# Designing a minibinder against a response regulator domain-containing protein

The target is a response regulator domain-containing protein.

Target sequence: MKNTILIVEDESITALDLKFTLEELGYDVVGIADNGKDAINLAAELSPDLTIMDIHLKGEMTGIDASKRLSELNLPCIFLTAYSDDNTFNEVLESSSYGFITKPFNKRTIGLNVDFAIKRSKVDAEKLNMAQGFVKGK

Starting binder sequence: MTKEEKLKIAKEAKKYIKEYYKENNLEDEEILDELDELDPEEMEVYAVEFDGYTYYGVEGIIFRLP

Here is the predicted structure of the unmutated complex.
Amino acid sequence: MKNTILIVEDESITALDLKFTLEELGYDVVGIADNGKDAINLAAELSPDLTIMDIHLKGEMTGIDASKRLSELNLPCIFLTAYSDDNTFNEVLESSSYGFITKPFNKRTIGLNVDFAIKRSKVDAEKLNMAQGFVKGK
Amino acid sequence: MTKEEKLKIAKEAKKYIKEYYKENNLEDEEILDELDELDPEEMEVYAVEFDGYTYYGVEGIIFRLP
């Protein structure tokens, strides 16, 4: 049974590239949203195993804002970003997401990040009291 | 961070991820092979102070290392 992914990206070429990469890796892309409001509505409707969210969406709702709403629904998220600097890292930490993927992306990076995020999110869901959106170190 | 420090963190991150998979009965040969193929010298490593802790990001995966 394939894990399900929701893509949230307002650049259609990027969204399609990500979709094809995920499908090649064996995931089921159940939807593509281009704004935060639609992302929340689709995620609530579809309950994807993971949402891949562009940090910098057009409009009033940022990817960070959208991810916080998804977290309230226990819907796991990782980000897609053009930059991996300290400011981006802090935003990811504040959002309780499972990490991020930098653009341009490749199949290996997508595969590792998505698999680890989904598996961590399922472990966290089983342990509910330990789920805060970041890696629980040992 | 120096290049040497980043290399050490990258190697520890790979070990941590493998141990996480093993401890949670999540091992997947294909994923672990992909992880092994990552060259620690080419991996992106970040460290940031947040809420009193040092967090590491390695290839976008965020964790605290021991």

All structures and effects described here are predictions from a structural model, plausible but unverified by measurement.

## 1. Asp28→Tyr + Gly60→Glu

The Asp28→Tyr + Gly60→Glu mutant shows poorer predicted binding than the starting design. In one binder loop, Asp28 sits near the like charge of target Asp115, while tyrosine finds no lasting contact. In another, Gly60 makes a backbone-to-backbone hydrogen bond with target Phe100. Glutamate replaces this with packing against target Phe100 and Thr102 and a hydrogen bond to the latter. Losing the backbone pairing may be the cost, but the changes are not separated. The starting design remains the template, the best design so far, from which the next mutant is made.

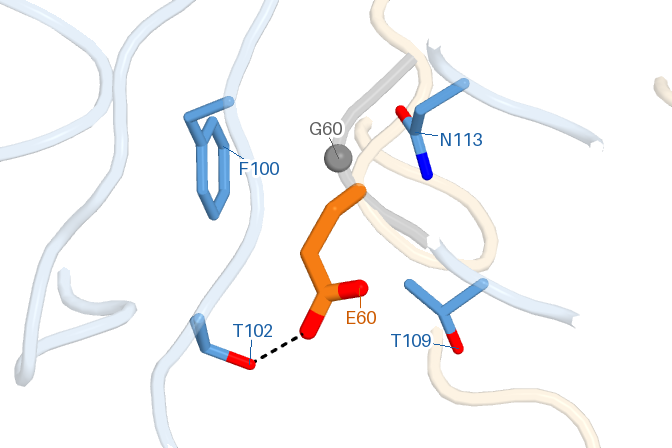
Gly60→Glu beside target Phe100, Thr102, Thr109 and Asn113, with the old residue gray, the new one orange and target residues blue. These views use one predicted model apiece and draw its polar contacts as dashes; some don't hold up in repeat predictions, and the text doesn't count them.

## 2. Leu35→Glu

Predicted binding with Leu35→Glu worsens. Leu35, in the binder's second helix, only grazes target Leu112, and glutamate makes no stable contact. The salt bridge from binder Glu34 to target Arg108 disappears, as do contacts of binder Tyr21 with target Asp115 and the Phe116 backbone. A charge at this nonpolar position may disturb how the helices sit. The template stays.

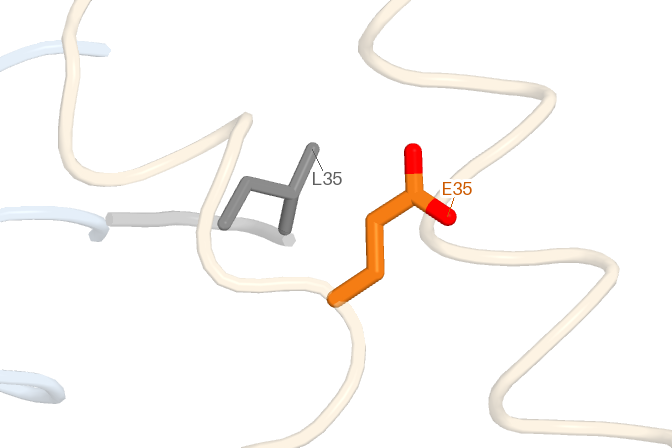
Leu35→Glu, with the old binder laid onto the new pose and no target residue near enough to draw.

## 3. Phe50→Ala

Our model estimates that Phe50→Ala leaves binding about the same. Phe50, on the binder's first strand, lies against target Leu93 and Glu94, and alanine gives up both contacts. This packing apparently contributes little here. The template keeps Phe50.

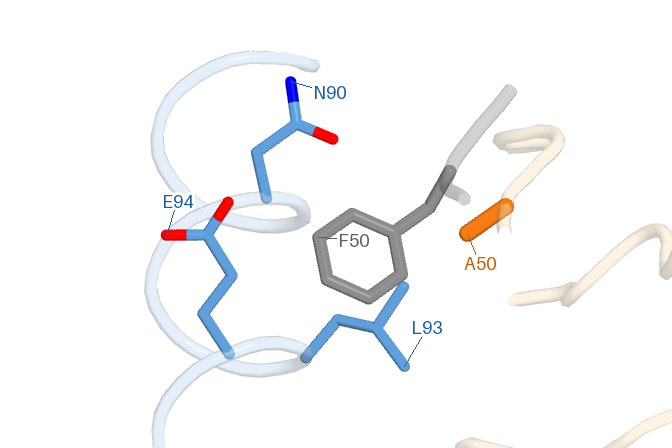
Phe50→Ala with target Asn90, Leu93 and Glu94.

## 4. Tyr20→Val + Gly60→Val

Once Tyr20→Val + Gly60→Val is introduced, the binder is predicted to bind far more loosely. In the template, Tyr20 of the first helix rests on target Phe116 and Arg120, and binder Gly60 pairs with the backbone of target Phe100. The model cannot place the mutant reliably, so its contacts are unknown. Removing an aromatic ring and crowding a glycine site could both contribute. Neither change is kept.

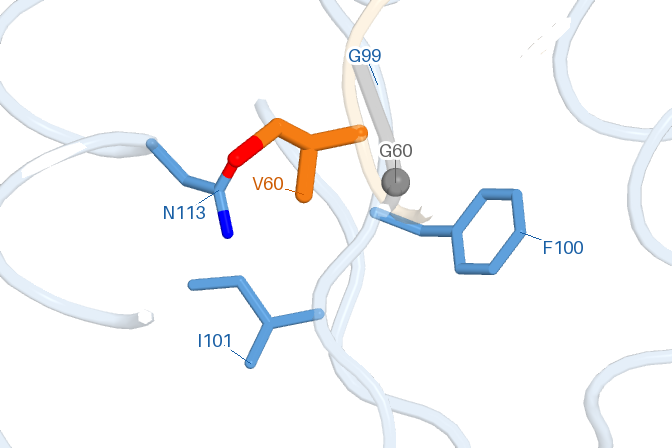
Gly60→Val with target Gly99, Phe100, Ile101 and Asn113.

## 5. Leu38→Tyr

With Leu38→Tyr, the binder is expected to hold the target about as firmly. Either side chain at this loop position packs against target Arg108 and Leu112, so there seems to be room for a ring but no reward for it. Leu38 stays.

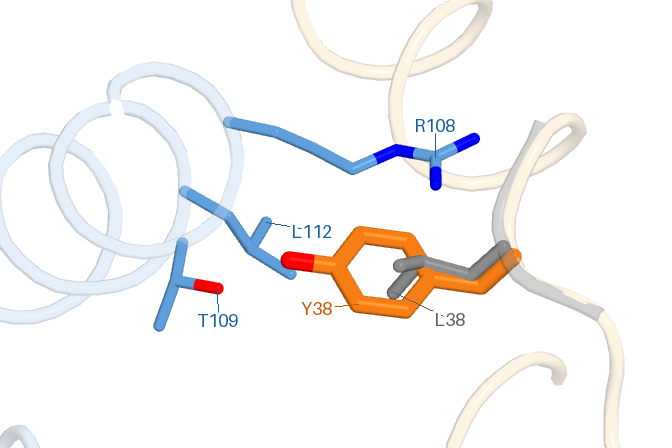
Leu38→Tyr with target Arg108, Thr109 and Leu112.

## 6. Tyr46→Asn

The Tyr46→Asn mutant shows better predicted binding. Tyr46, on the binder's first strand, hydrogen-bonds to target Ser84 and packs against target Ser84, Phe89 and Phe100. Asparagine keeps only the bond to the Ser84 backbone and the contact with Phe89. Elsewhere, binder Asp28 no longer sits close to the like charge of target Asp115.

A compact amide, able to donate and accept hydrogen bonds, may suit this polar target loop better than a bulky ring, though the contacts do not fully explain the gain. This mutant becomes the template.

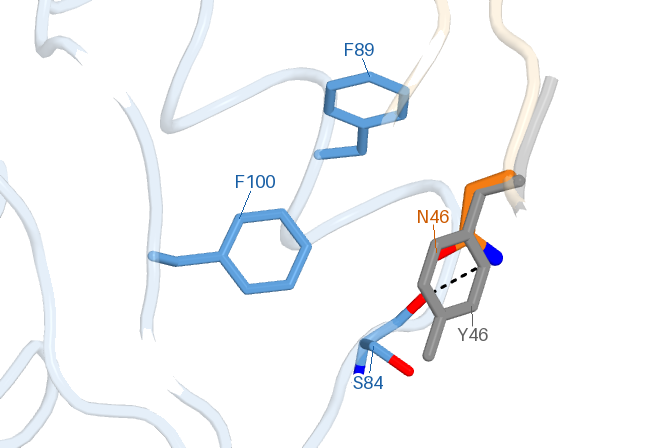
Tyr46→Asn with target Ser84, Phe89 and Phe100.

## 7. Gly60→Val

Computed binding with Gly60→Val worsens greatly. Valine touches target Asn113 and Phe116, but the backbone hydrogen bond to target Phe100 is gone. So are the bonds from binder Asn46 to target Ser84 and from the binder's Ile62 backbone to target Arg120.

Glycine fits tight spaces and adopts backbone angles that other residues resist, and this loop probably needs that freedom. The same reason could apply to mutants 1 and 4. Gly60 stays.

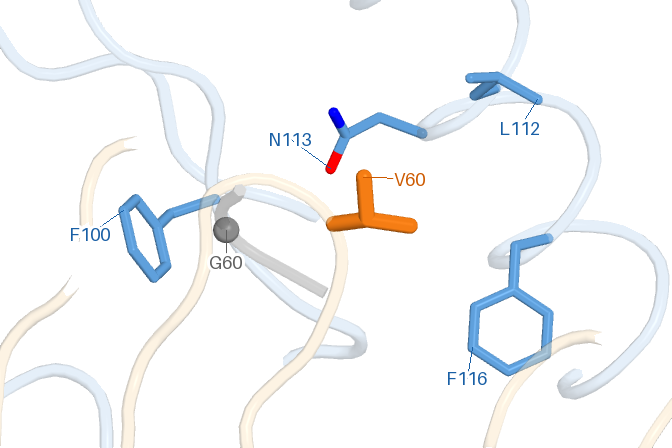
Gly60→Val with target Phe100, Leu112, Asn113 and Phe116.

## 8. Glu34→Ala + Tyr56→Trp

Our model estimates that Glu34→Ala + Tyr56→Trp diminishes binding. Glu34, in the binder's second helix, forms a salt bridge with target Arg108 and touches target Leu112. Alanine keeps only the latter contact, although binder Glu37 now pairs with the arginine. Position 56, on the binder's second strand, hardly reaches target Phe89 with either ring. The lost bridge or a poor fit of tryptophan within the binder could be responsible. Both changes are dropped.

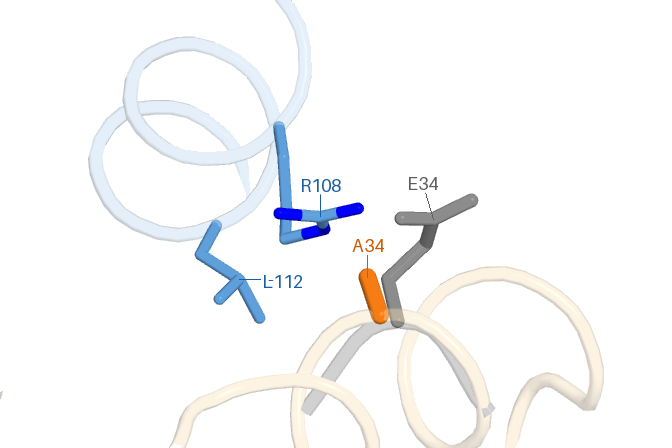
Glu34→Ala with target Arg108 and Leu112.

## 9. Leu26→Arg

Once Leu26→Arg is made, the modelled binder binds much more loosely. Leu26, in the loop between the binder's helices, lies against target Lys119 and hydrogen-bonds to it through the backbone. Arginine still packs there, but loses the bond and puts a positive charge beside the lysine. Repulsion is the likely cause, since leucine can cover the lysine's hydrocarbon stem without opposing its charge. Leu26 stays.

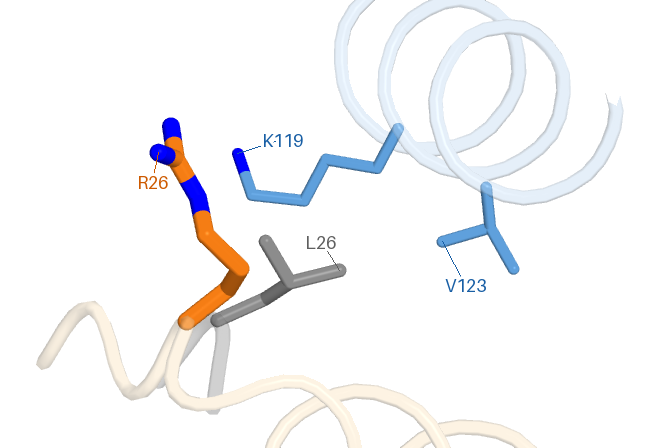
Leu26→Arg with target Lys119 and Val123.

## 10. Asp28→Asn + Ile62→Pro

With Asp28→Asn + Ile62→Pro, the binder is predicted to hold the target more firmly. Binder Asp28 only brushes target Lys119, whereas asparagine packs against target Asp115 and hydrogen-bonds to it, as a neutral amide readily can with an acid.

On the binder's third strand, Ile62 contacts target Phe89, Val92, Leu93 and Gly99. Proline trades Val92 and Leu93 for target Tyr98 and keeps the backbone bond to target Arg120. Its ring may also stiffen the strand. Binder Ile31 gains packing against target Gly111 and Leu112, and binder Asn46 gains a bond to the backbone of target Asp85. Neither change can be credited alone, and both enter the template.

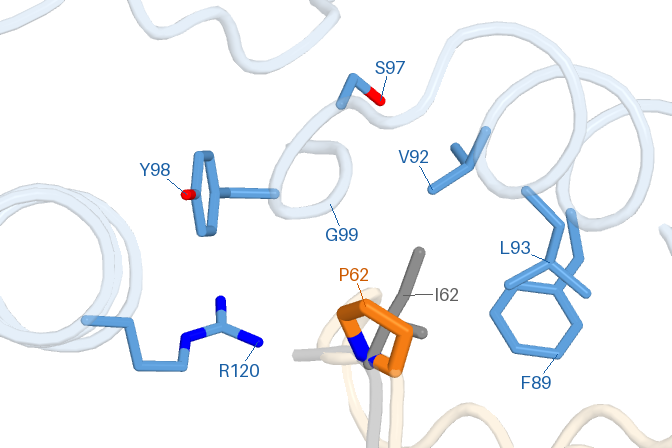
Ile62→Pro with target Phe89, Val92, Leu93, Tyr98, Gly99 and Arg120.

## 11. Tyr21→Phe + Phe50→Ala

The Tyr21→Phe + Phe50→Ala mutant shows far poorer predicted binding. Tyr21, in the binder's first helix, hydrogen-bonds to target Asp115 and packs against target Phe116 and Lys119. Without the hydroxyl, only the Phe116 contact survives. Binder Asn28 and Ile31 also lose packing against target Asp115, and binder Ala50 again makes no lasting contact.

Because Phe50→Ala alone is about neutral, the hydroxyl is the likelier cause, although that comparison comes from an earlier template. Neither change is kept.

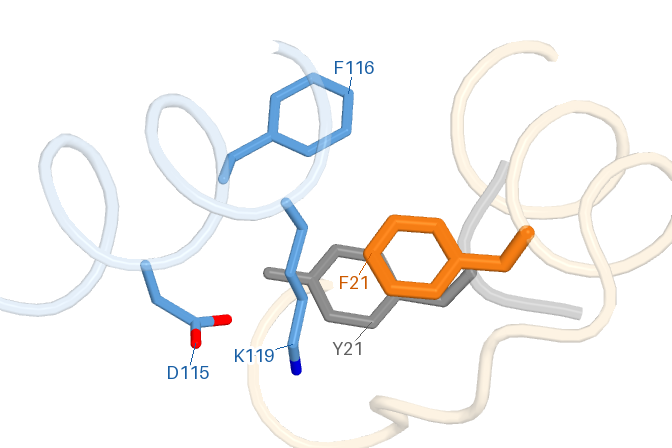
Tyr21→Phe with target Asp115, Phe116 and Lys119.

## 12. Tyr56→Arg

Modelled binding with Tyr56→Arg worsens. Both side chains scarcely meet target Phe89, so direct contacts do not explain the result. The backbone bond from binder Pro62 to target Arg120 is lost, suggesting that tyrosine on the second strand may help position the third. Tyr56 stays.

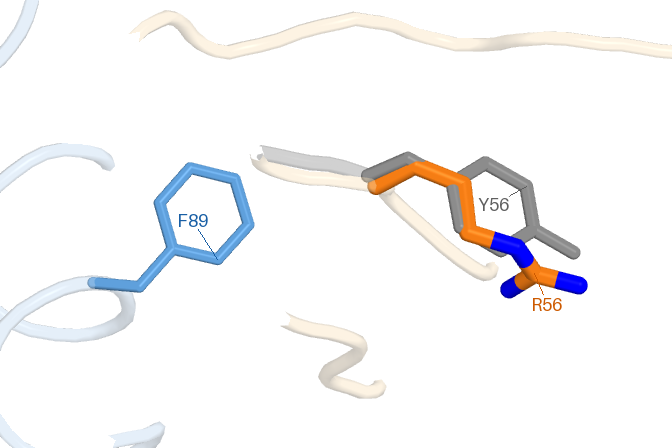
Tyr56→Arg with target Phe89.

## 13. Ile17→Tyr

Our model estimates that Ile17→Tyr weakens binding. Either residue packs against target Phe116 from the binder's first helix. With tyrosine, however, target Arg120 hydrogen-bonds to binder Tyr16 and no longer to the backbone of binder Pro62. The larger ring may crowd this site and shift its neighbors. Ile17 stays.

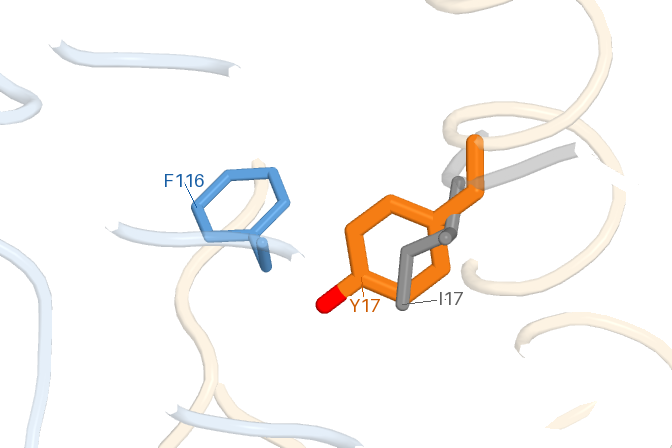
Ile17→Tyr with target Phe116.

## 14. Glu59→Asn

Once Glu59→Asn is introduced, the binder is expected to bind more tightly. This binder loop residue hydrogen-bonds to target Asn113 through its backbone both before and after, so its own contacts do not explain the gain. Elsewhere, binder Val48 gains packing against target Asn90 and Leu93, while binder Glu34 and Leu38 lose packing against target Arg108. Asparagine is common in turns and may favor a loop shape that seats the strands better. This mutant becomes the template.

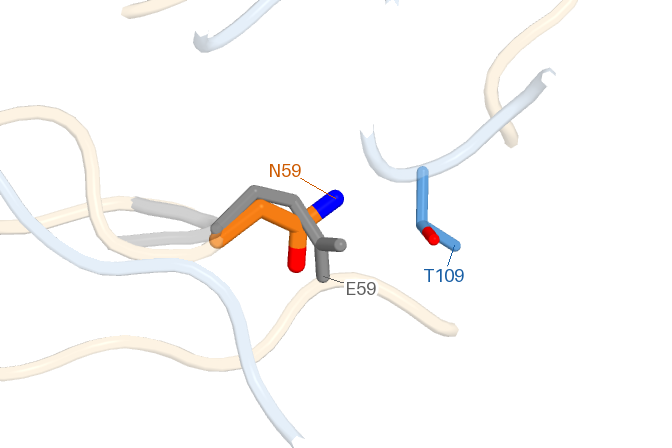
Glu59→Asn with target Thr109.

## 15. Ile17→Val + Ile31→Val

With Ile17→Val + Ile31→Val, the modelled binder holds the target about as firmly. Each helix position loses one carbon. Binder Val17 keeps target Phe116 but releases Leu112, and binder Val31 keeps target Leu112 and Asp115 but releases Gly111. Smaller aliphatic residues seem adequate, perhaps helped by a regained salt bridge between binder Glu34 and target Arg108. The template keeps both isoleucines.

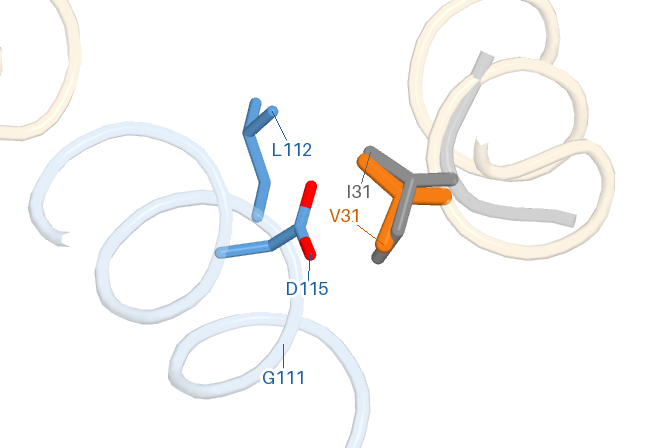
Ile31→Val with target Gly111, Leu112 and Asp115.

## 16. Leu35→Phe

The Leu35→Phe mutant shows essentially unchanged predicted binding. Phenylalanine packs against target Leu112, which leucine only skims, while binder Ile31 loses contact with target Asp115. Together with mutant 2, this suggests that nonpolar character matters more than size at this helix position. Leu35 stays.

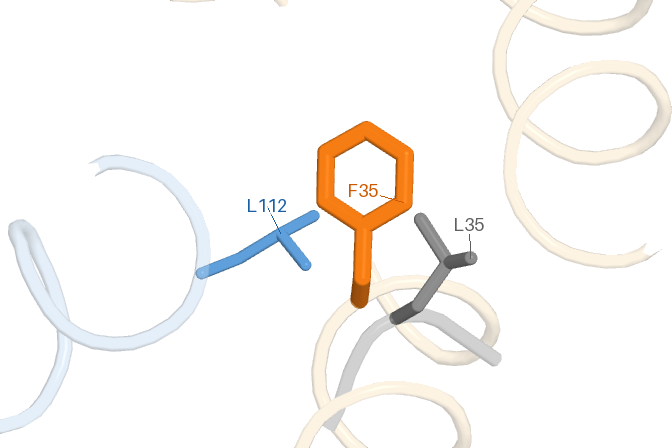
Leu35→Phe with target Leu112.

## 17. Asn28→Asp + Phe50→Lys

Predicted binding with Asn28→Asp + Phe50→Lys worsens. Restoring the acid at binder position 28 removes its hydrogen bond and packing with target Asp115. Binder Lys50 forms a salt bridge with target Glu94 in place of the ring's packing against target Leu93 and Glu94. The new charge pair apparently fails to offset the losses, and either change could be at fault. The template stays.

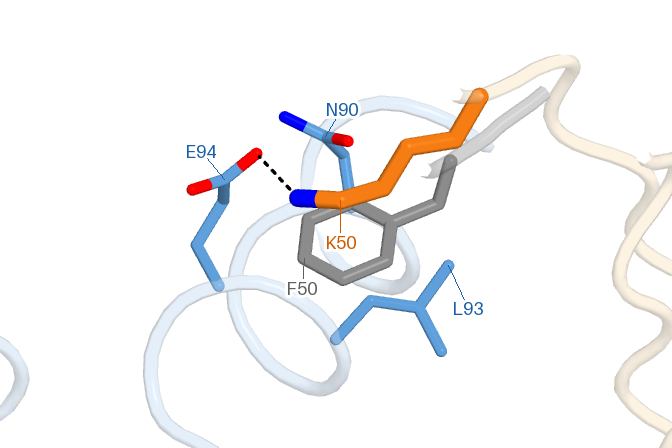
Phe50→Lys with target Asn90, Leu93 and Glu94.

## 18. Asn28→Asp + Pro62→Ile

Our model estimates that Asn28→Asp + Pro62→Ile, which reverses mutant 10, greatly diminishes binding. Binder Asp28 again lacks the bond to target Asp115, and binder Ile62 recovers target Val92 and Leu93 at the expense of Tyr98. The contacts that binder Ile31 and Asn46 gain in mutant 10 also vanish, and new salt bridges to target Arg108 do not rescue the design.

The drop exceeds that of mutant 17, hinting that proline has value of its own, though it is never tested alone. Asn28 and Pro62 stay.

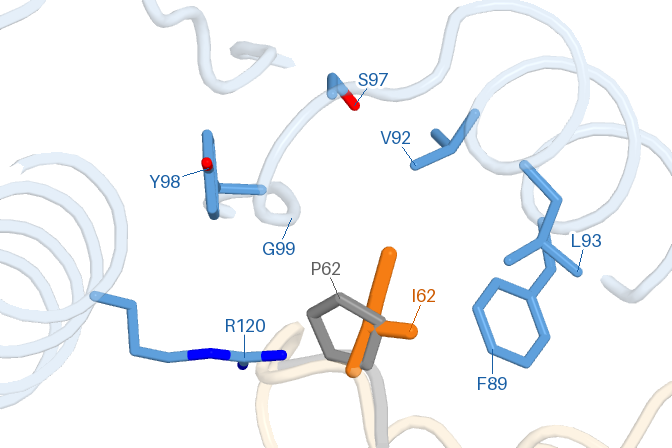
Pro62→Ile with target Phe89, Val92, Leu93, Tyr98, Gly99 and Arg120.

## 19. Glu49→Lys

Once Glu49→Lys is made, the binder is predicted to bind much as before. This position on the first strand has only marginal contact with target Asn90 in either form, which probably explains why reversing its charge matters so little. Glu49 stays.

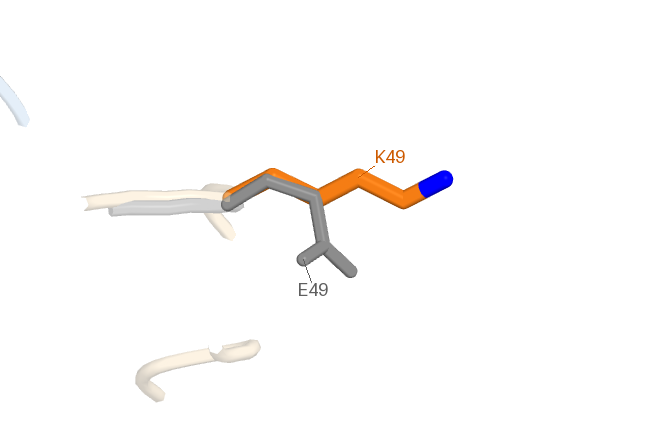
Glu49→Lys, with no target residue near enough to draw.

## What this target wants from a binder

The best design is mutant 14, which carries Asp28→Asn + Tyr46→Asn + Glu59→Asn + Ile62→Pro. Its predicted binding is far better than that of the starting design, and its interface is modelled with confidence.

Final binder sequence: MTKEEKLKIAKEAKKYIKEYYKENNLENEEILDELDELDPEEMEVNAVEFDGYTYYGVNGIPFRLP

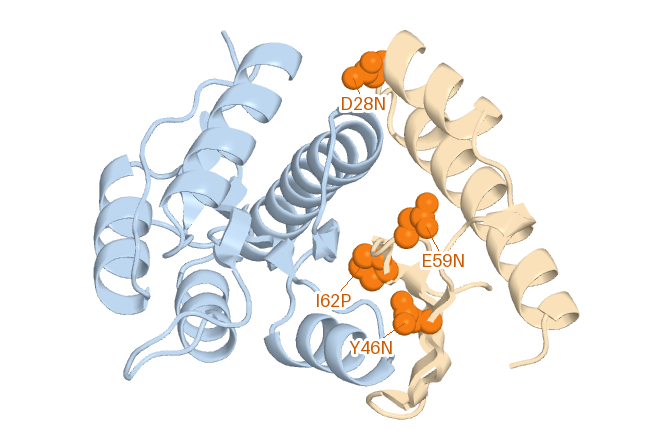
The final complex, with the target pale blue, the binder pale orange and the side chains that differ from the start as orange spheres.

Along the target helix bearing Leu112, Asp115, Phe116 and Lys119, the predictions favor nonpolar packing edged with neutral hydrogen-bonding groups. Modest aliphatic side chains suit binder positions 17 and 31, and binder Tyr20 covers target Phe116, Arg120 and Val123. Binder Tyr21 and Asn28 offer a hydroxyl and an amide to target Asp115, while binder Leu26 gives target Lys119 an uncharged partner.

On the neighboring surface, the predictions favor backbone hydrogen bonds and compact residues. Binder Asn59, Gly60 and Pro62 bond through their backbones to target Asn113, Phe100 and Arg120, respectively. Binder Asn46 bonds to target Ser84, Asp85 and Asp86, and binder Val48 and Tyr55 cover target Phe89 and Leu93.

In the binder, the predictions argue most strongly against replacing Gly60, putting a positive charge at 26, or undoing Asn28 and Pro62 together, and probably against removing the Tyr21 hydroxyl. They also disfavor a bulky ring at 17, an acid at 35 and arginine at 56. Binder positions 38, 49 and 50 tolerate the single changes tried, and extra salt bridges to target Arg108 or Glu94 are no reliable sign of better predicted binding.